The binder covers a surface of kinase-associated lipoprotein B from Exiguobacterium that is made largely of loops, with contributions from strands and a helix near the C-terminus. Charged, polar and hydrophobic side chains all lie within this site.

The target sequence is: MNYIRFTYKTGKYFGRLFAERPQGLVVEVLAVEKHPTQGDLHQPNQVDVPLFHIRTALHQHEKITVSPSVVYAYDGEIPAYPDSLRQAFEKDVERLQNKNPQEDAFVRKCLENYKELETIYAKRWA

The starting design, a helical minibinder of 77 residues, is: DIIFKILKKIFKKLAEKHIEKYDDEYAKKIVKMIDKAKTLEDLEIIARQYLENVGSILEEFLMKILLKLIMYFIKNQ

Predicted complex (target, then binder):
């Protein structure tokens, strides 16, 4: 079984190669390795941006196109998607809480997003 | 306004296809926001947020076209 790891919009995933196209590799999401960061992709770590967007992790079996440069072979085991999403979510929340949210407005804004993400993910990781 | 109603309907249909495929609670929240939208400017804000979260090439392409149409008619109001 040939699995891959890949990056998409700051999130990291376990998956498999689905197809090769001229514009890139079509990959299928099987599990979440690292949750996407919150905020504007073009202005990271800033709260004073026009839009402070919620970014959600990709769904299990979602197919996307990525550059080959962010794809790596992976020969380990892949966790169940619901468990992987919960673990990635919890790791990011812990990381943000360790960054002193009392003194960092960006961290507080990110944590607010994760509170909403918890409701969005409730069925997905049940 | 007929343009607003058409663009709102198109946007809602794209988000509903995502819900059908994934039972996606985020996309359900997007549909509720679309239903409450009253202006093209409301649709713009929602579309920009939704575009950050679509994964597939087709969805991203269609949403970019939709956003361009929304912006065109905002400028020509």
């Amino acid at each position: 079984m040939n699995y891959i790891r890949f990056t998409y919009k700051t999130g990291k995933y376990f998956g498999r190669l689905f197809a090769e196209r001229p514009q890139g590799l079509v990959v299928e999401v099987l599990a979440v390795e690292k949750h996407p960061t919150q905020g504007d992709l073009h202005q990271p770590n800033q709260v004073d941006v026009p839009l402070f967007h919620i970014r959600t992790a990709l769904h299990q079996h979602e197919k996307i196109t990525v550059s080959p440069s962010v794809v790596y072979a992976y020969d380990g085991e892949i966790p169940a998607y619901p468990d992987s999403l919960r673990q990635a979510f919890e790791k990011d929340v812990e990381r943000l809480q360790n960054k002193n949210p009392q003194e960092d407005a960006f961290v507080r804004k990110c944590l607010e997003n994760y509170k909403e993400l918890e409701t969005i993910y409730a069925k997905r990781w049940a | 306004d007929i343009i607003f109603k058409i663009l709102k309907k198109i946007f809602k249909k794209l988000a509903e296809k995502h819900i059908e495929k994934y039972d996606d609670e985020y996309a359900k929240k997007i549909v509720k926001m679309i239903d409450k939208a009253k202006t093209l400017e409301d649709l713009e804000i929602i579309a920009r947020q939704y575009l950050e979260n679509v994964g597939s090439i087709l969805e991203e392409f269609l949403m970019k076209i939709l956003l361009k149409l929304i912006m065109y008619f905002i400028k020509n109001q």

All structures and binding changes described here are computational predictions rather than experimental observations. Each candidate is made from the best design so far, called the template, and is compared with it.

The first candidate carries Y22E and V54W, and shows a large predicted loss of affinity in comparison to the template. Binder Tyr22, in helix 1, originally rests against target His59 and Glu62, while Val54, in a binder loop, grazes target Tyr8 and Lys9. The mutant cannot be placed reliably on the target. A new negative charge near Glu62 or a bulky ring in the loop could be responsible, but their effects cannot be separated.

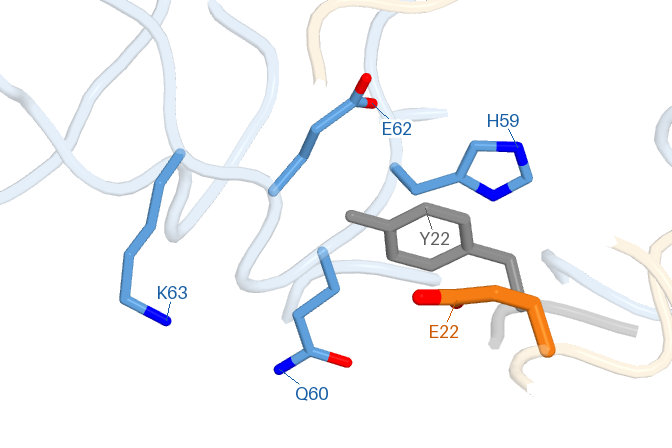
Y22E is shown with the old side chain in gray, the new one in orange, and target His59, Gln60, Glu62 and Lys63 in blue. Only one of the repeated predictions is pictured each time, with dashes for its possible hydrogen bonds; a bond that most other predictions lack is treated as absent in the text.

Computed against the template, N53I is strongly negative for binding. Binder Asn53, in helix 3, hydrogen bonds to the backbone of target Ile54 and Thr56 and to the Thr56 side chain. An isoleucine side chain can make none of these bonds, which may explain why no dependable bound structure emerges.

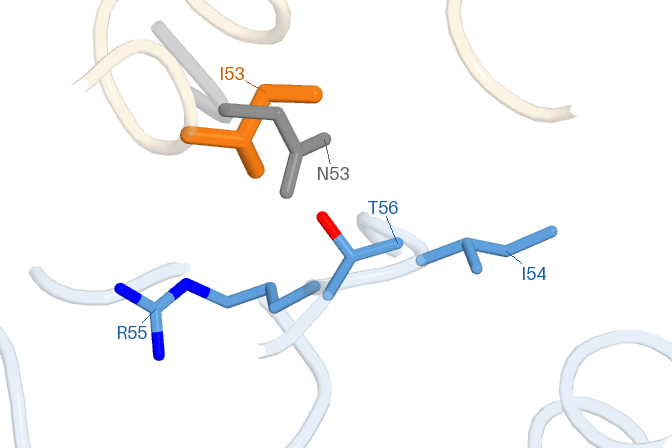
N53I is shown beside target Ile54, Arg55 and Thr56.

With E25G and N53Q together, predicted affinity decreases sharply. Binder Glu25, in helix 2, lies against target Ile120 and forms a salt bridge with Lys123, and glycine removes that side chain. Glutamine keeps the amide of Asn53 but carries it one carbon farther out, possibly too far for the same hydrogen bonds. The modelled complex is uncertain, and either mutation could be at fault.

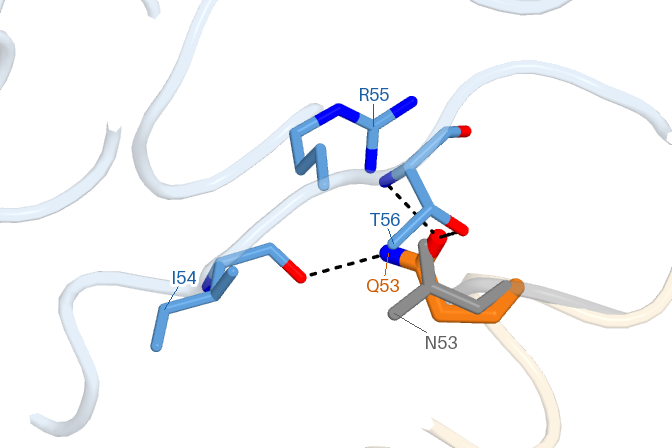
N53Q is shown beside target Ile54, Arg55 and Thr56.

Engineered into the template, E52R is predicted to loosen binding greatly. Binder Glu52, in helix 3, leans on target His53, forms a salt bridge with Arg55 and bonds through its backbone to Lys9. The mutant has no reliable placement, but reversing the charge plausibly turns attraction to Arg55 into repulsion.

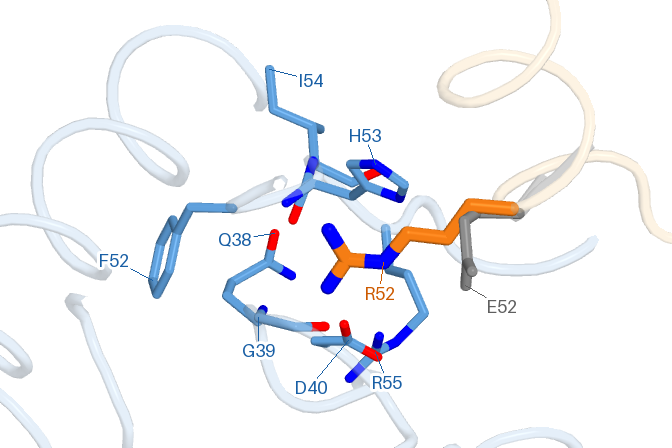
E52R is laid onto the earlier design's pose, near target Asp40, His53 and Arg55.

The E52D variant seems, in the model, to bind far more strongly than the template. Aspartate gives up the salt bridge to target Arg55 and the bond to Lys9. In exchange it hydrogen bonds to His53 and the Leu41 backbone, bonds through its own backbone to Arg55, and nestles against Leu41 and Arg55. Nearby, binder Ile45 and Gln49 gain contact with target Pro50 and Leu51 respectively, although binder Gly55 loses a bond to target Glu62. The shorter side chain apparently seats helix 3 better, despite approaching the like charge of target Asp40. This candidate becomes the template.

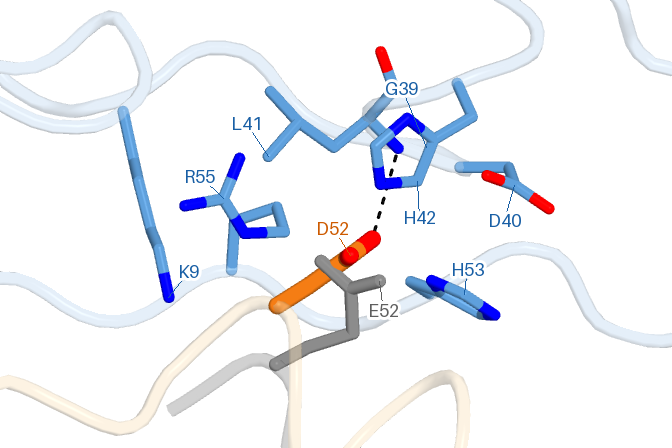
E52D is shown among target Asp40, Leu41, His53 and Arg55.

Following H18R, the binder is expected to bind more strongly. His18, in binder helix 1, scarcely reaches target His59 and Glu62, whereas the longer, positively charged arginine forms a salt bridge with Glu62. Binder Gly55 also recovers its backbone bond to Glu62. These gains appear to outweigh losses that include the salt bridge from binder Asp24 to target Arg124, and H18R is carried forward.

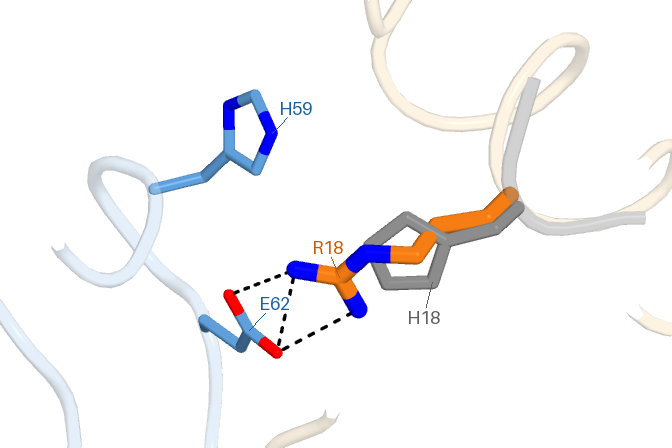
H18R is shown with target His59 and Glu62.

In comparison to the template, the candidate carrying E60V shows essentially no change in predicted affinity. Binder Glu60, in helix 4, hydrogen bonds to target Tyr8 and pairs with the charge of Lys9, while valine only brushes Tyr8. Such polar contacts may be worth little overall when water competes for them. The template keeps Glu60.

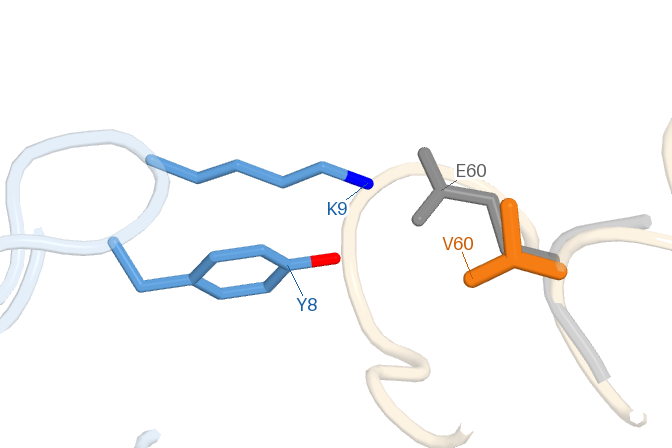
E60V is shown with target Tyr8 and Lys9.

For D52A, the computed outcome is negative for binding. Alanine touches target His53 but lacks the carboxylate that bonds to it and to the Leu41 backbone, and binder Ile45 loses contact with target Pro50 and Leu51. The advantage of aspartate thus seems to involve its hydrogen bonds as well as its small size.

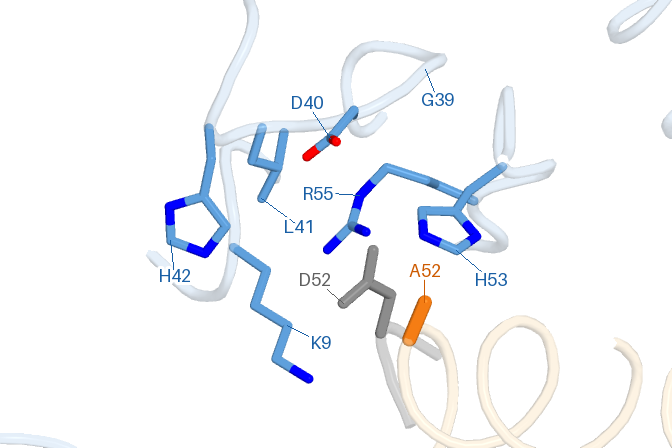
D52A is shown among target Asp40, Leu41, His53 and Arg55.

With I45P, predicted affinity stays about where it is. Binder Ile45, in helix 3, covers target Pro50 and Leu51. Proline retains only the Leu51 contact, while binder Asn53 gains a hydrogen bond to target Arg55. Proline often disrupts helices, and the contacts do not fully explain its tolerance here. The mutation is not retained.

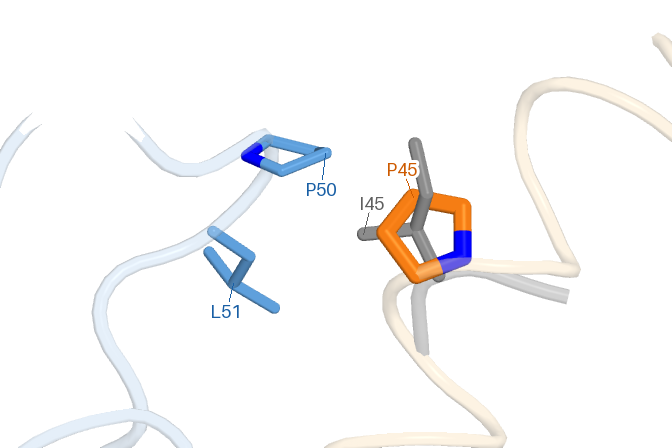
I45P is shown against target Pro50 and Leu51.

Introduced together, R18V and G55A greatly loosen modelled binding. Valine at binder position 18 loses the salt bridge to target Glu62 and finds no lasting replacement. In the binder loop between helices 3 and 4, Ala55 presses against target Tyr8 and Glu62 and lacks glycine's backbone bond to Glu62. Both mutations remove a polar link to the same residue, so neither can be blamed alone.

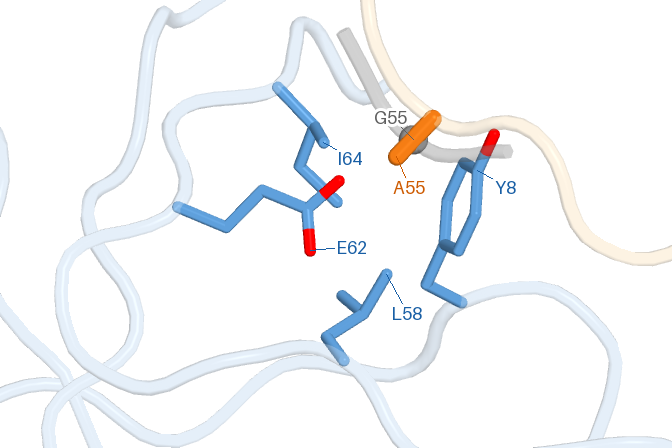
G55A is shown with target Tyr8, Leu58, Glu62 and Ile64.

The variant with Y26M and I57E is predicted to bind more strongly than the template. In binder helix 2, flexible Met26 keeps tyrosine's contacts with target Thr56 and Ile120 and adds Ile54. In helix 4, where Ile57 simply rests on target Thr65, Glu57 touches and hydrogen bonds to both Thr65 and Gln23. Broader hydrophobic packing, a better polar match or both may offset the lost salt bridge between binder Glu25 and target Lys123. Both mutations enter the template.

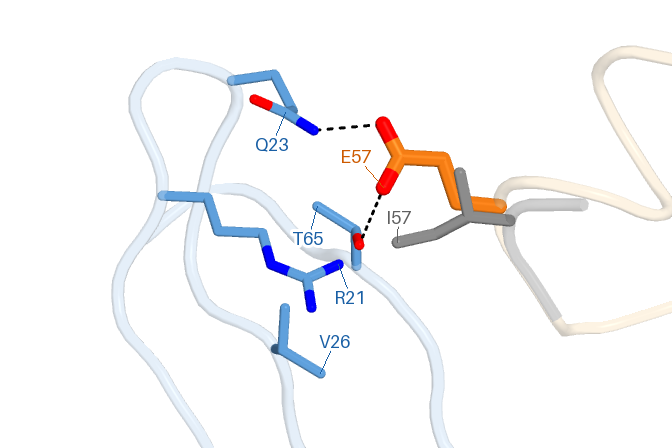
I57E is shown with target Arg21, Gln23, Val26 and Thr65.

Following R18N and I45W, the binder is expected to bind much more weakly. Neutral asparagine cannot reproduce the salt bridge from binder Arg18 to target Glu62, and tryptophan may be too large for the place Ile45 occupies on target Pro50 and Leu51. Without a trustworthy bound structure, both explanations remain tentative.

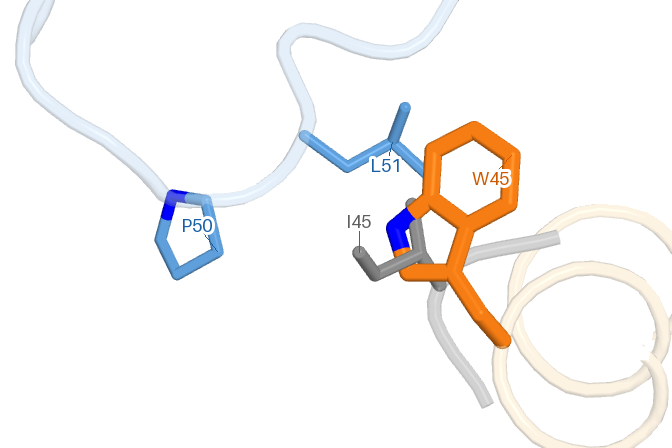
I45W is shown against target Pro50 and Leu51.

Compared with the template, the candidate carrying E60Y shows a predicted loss of affinity. Tyrosine lies along target Lys9, replacing glutamate's salt bridge to it and hydrogen bond to Tyr8. Since valine gives up those bonds without evident cost, the loss more likely reflects disturbance by the large ring. Consistent with this, binder Asp52 and Gly55 lose their respective backbone bonds to target Arg55 and Tyr8, although Asp52 gains a salt bridge with Arg55.

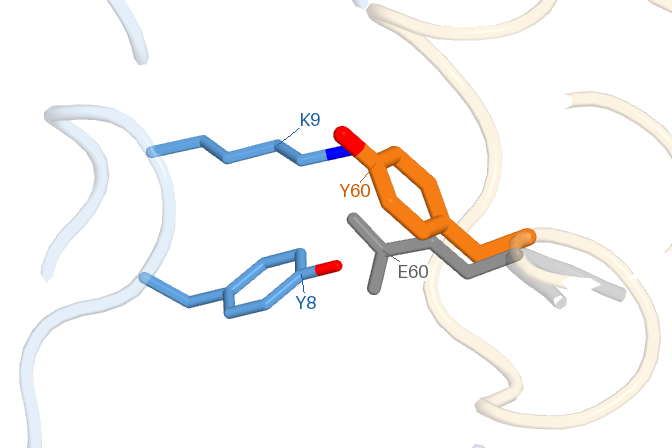
E60Y is shown with target Tyr8 and Lys9.

Computed against the template, G55P is strongly negative for binding. Binder Gly55 bonds through its backbone to target Tyr8 and Glu62. Proline contacts both, along with Leu58 and Ile64, but makes neither bond. It lacks a backbone amide hydrogen and restricts the loop's shape, costs that the added packing apparently cannot repay.

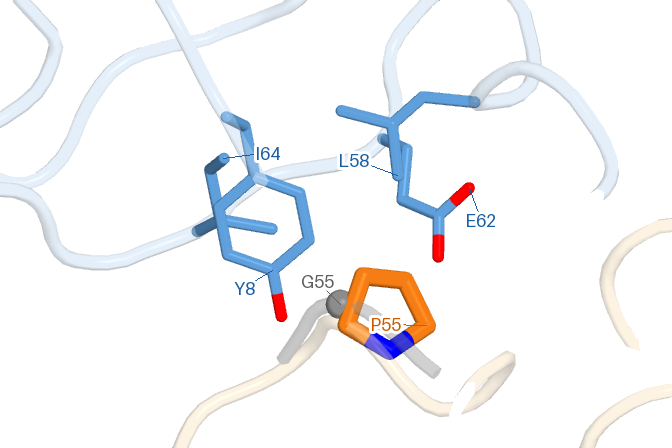
G55P is shown with target Tyr8, Leu58, Glu62 and Ile64.

With R48S, affinity is expected to decrease. At this position in binder helix 3, arginine and serine alike make only glancing contact with target His53. Elsewhere, binder Lys28 comes near the like charge of target Lys123, but the contacts offer no clear explanation.

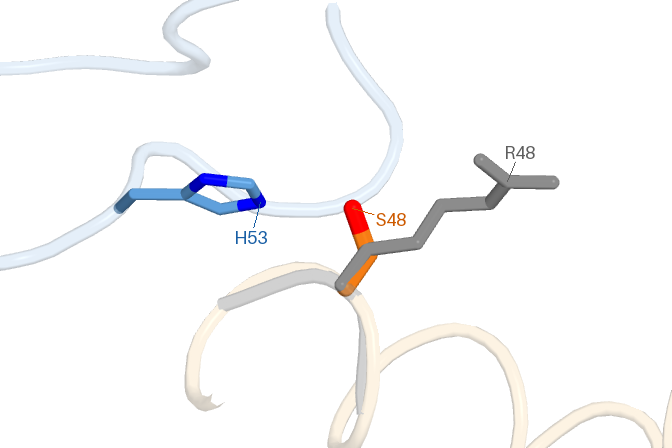
R48S is shown near target His53.

Engineered into the template, G55N is predicted to loosen binding greatly. Asparagine lies against target Tyr8, Leu58 and Glu62 and even hydrogen bonds to Glu62, yet glycine's backbone bonds disappear. Binder Met26, Ile45 and Gln49 also lose contact with target Ile120, Pro50 and Leu51 respectively. A side chain here seems to wedge the binder out of position.

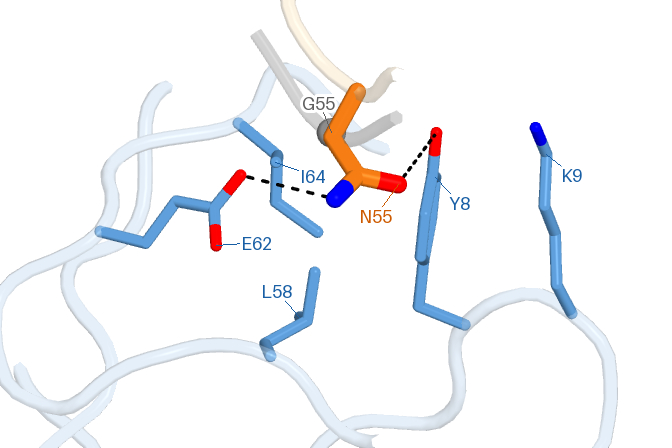
G55N is shown with target Tyr8, Lys9, Leu58, Glu62 and Ile64.

The variant with D52E and E57S seems, in the model, to bind far less strongly than the template. Binder Glu52 regains its salt bridge with target Arg55 but forfeits aspartate's hydrogen bonds, and binder Ile45 leaves target Pro50 and Leu51. Binder Ser57 bonds to target Thr65 but no longer reaches Gln23. The earlier E52D result points to position 52, although E57S may also contribute.

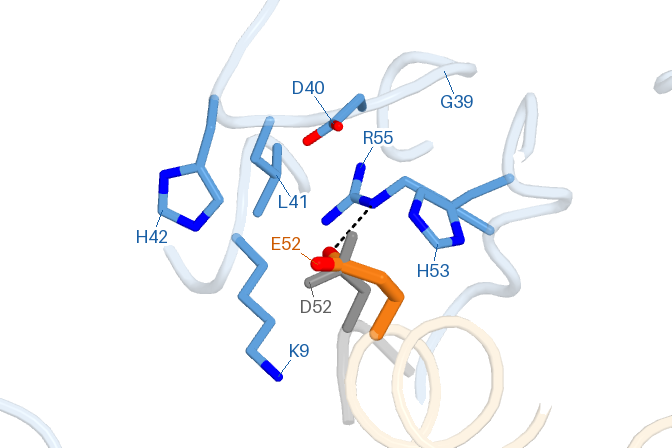
D52E is shown among target Asp40, Leu41, His53 and Arg55.

The best design therefore carries H18R, Y26M, E52D and I57E. Its interface is modelled with confidence, and it is predicted to bind far better than the starting design.

Its sequence is: DIIFKILKKIFKKLAEKRIEKYDDEMAKKIVKMIDKAKTLEDLEIIARQYLDNVGSELEEFLMKILLKLIMYFIKNQ

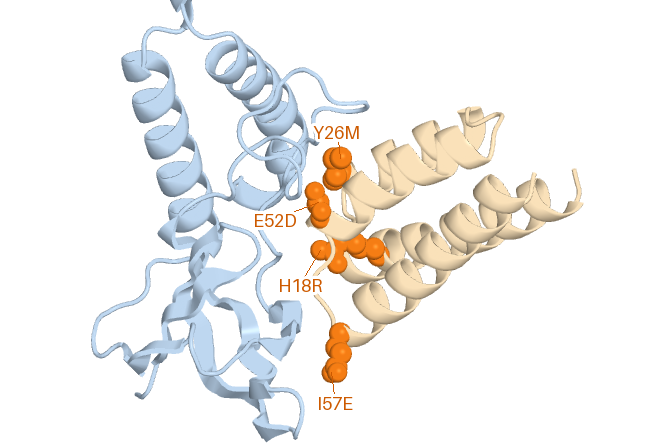
The final complex is shown with the target in pale blue, the binder in pale orange, and side chains that differ from the start as orange spheres.

Against this target, the predictions favor short polar side chains at the end of binder helix 3: aspartate at 52 to bond with target Leu41 and His53, and asparagine at 53 to bond with Ile54 and Thr56. They favor glycine at binder position 55, whose backbone meets target Tyr8 and Glu62, and arginine at 18 to pair with Glu62. Methionine at 26, against target Ile54 and Ile120, and glutamate at 57, facing target Gln23 and Thr65, are supported as a pair. Binder Arg48 is preferred to serine for unclear reasons, while position 45 tolerates proline and position 60 tolerates valine. The predictions argue against lengthening or removing the acid at 52, reversing its charge, making 53 hydrophobic, placing tyrosine at 60, or trading the backbone hydrogen bonds of Gly55 for side-chain packing.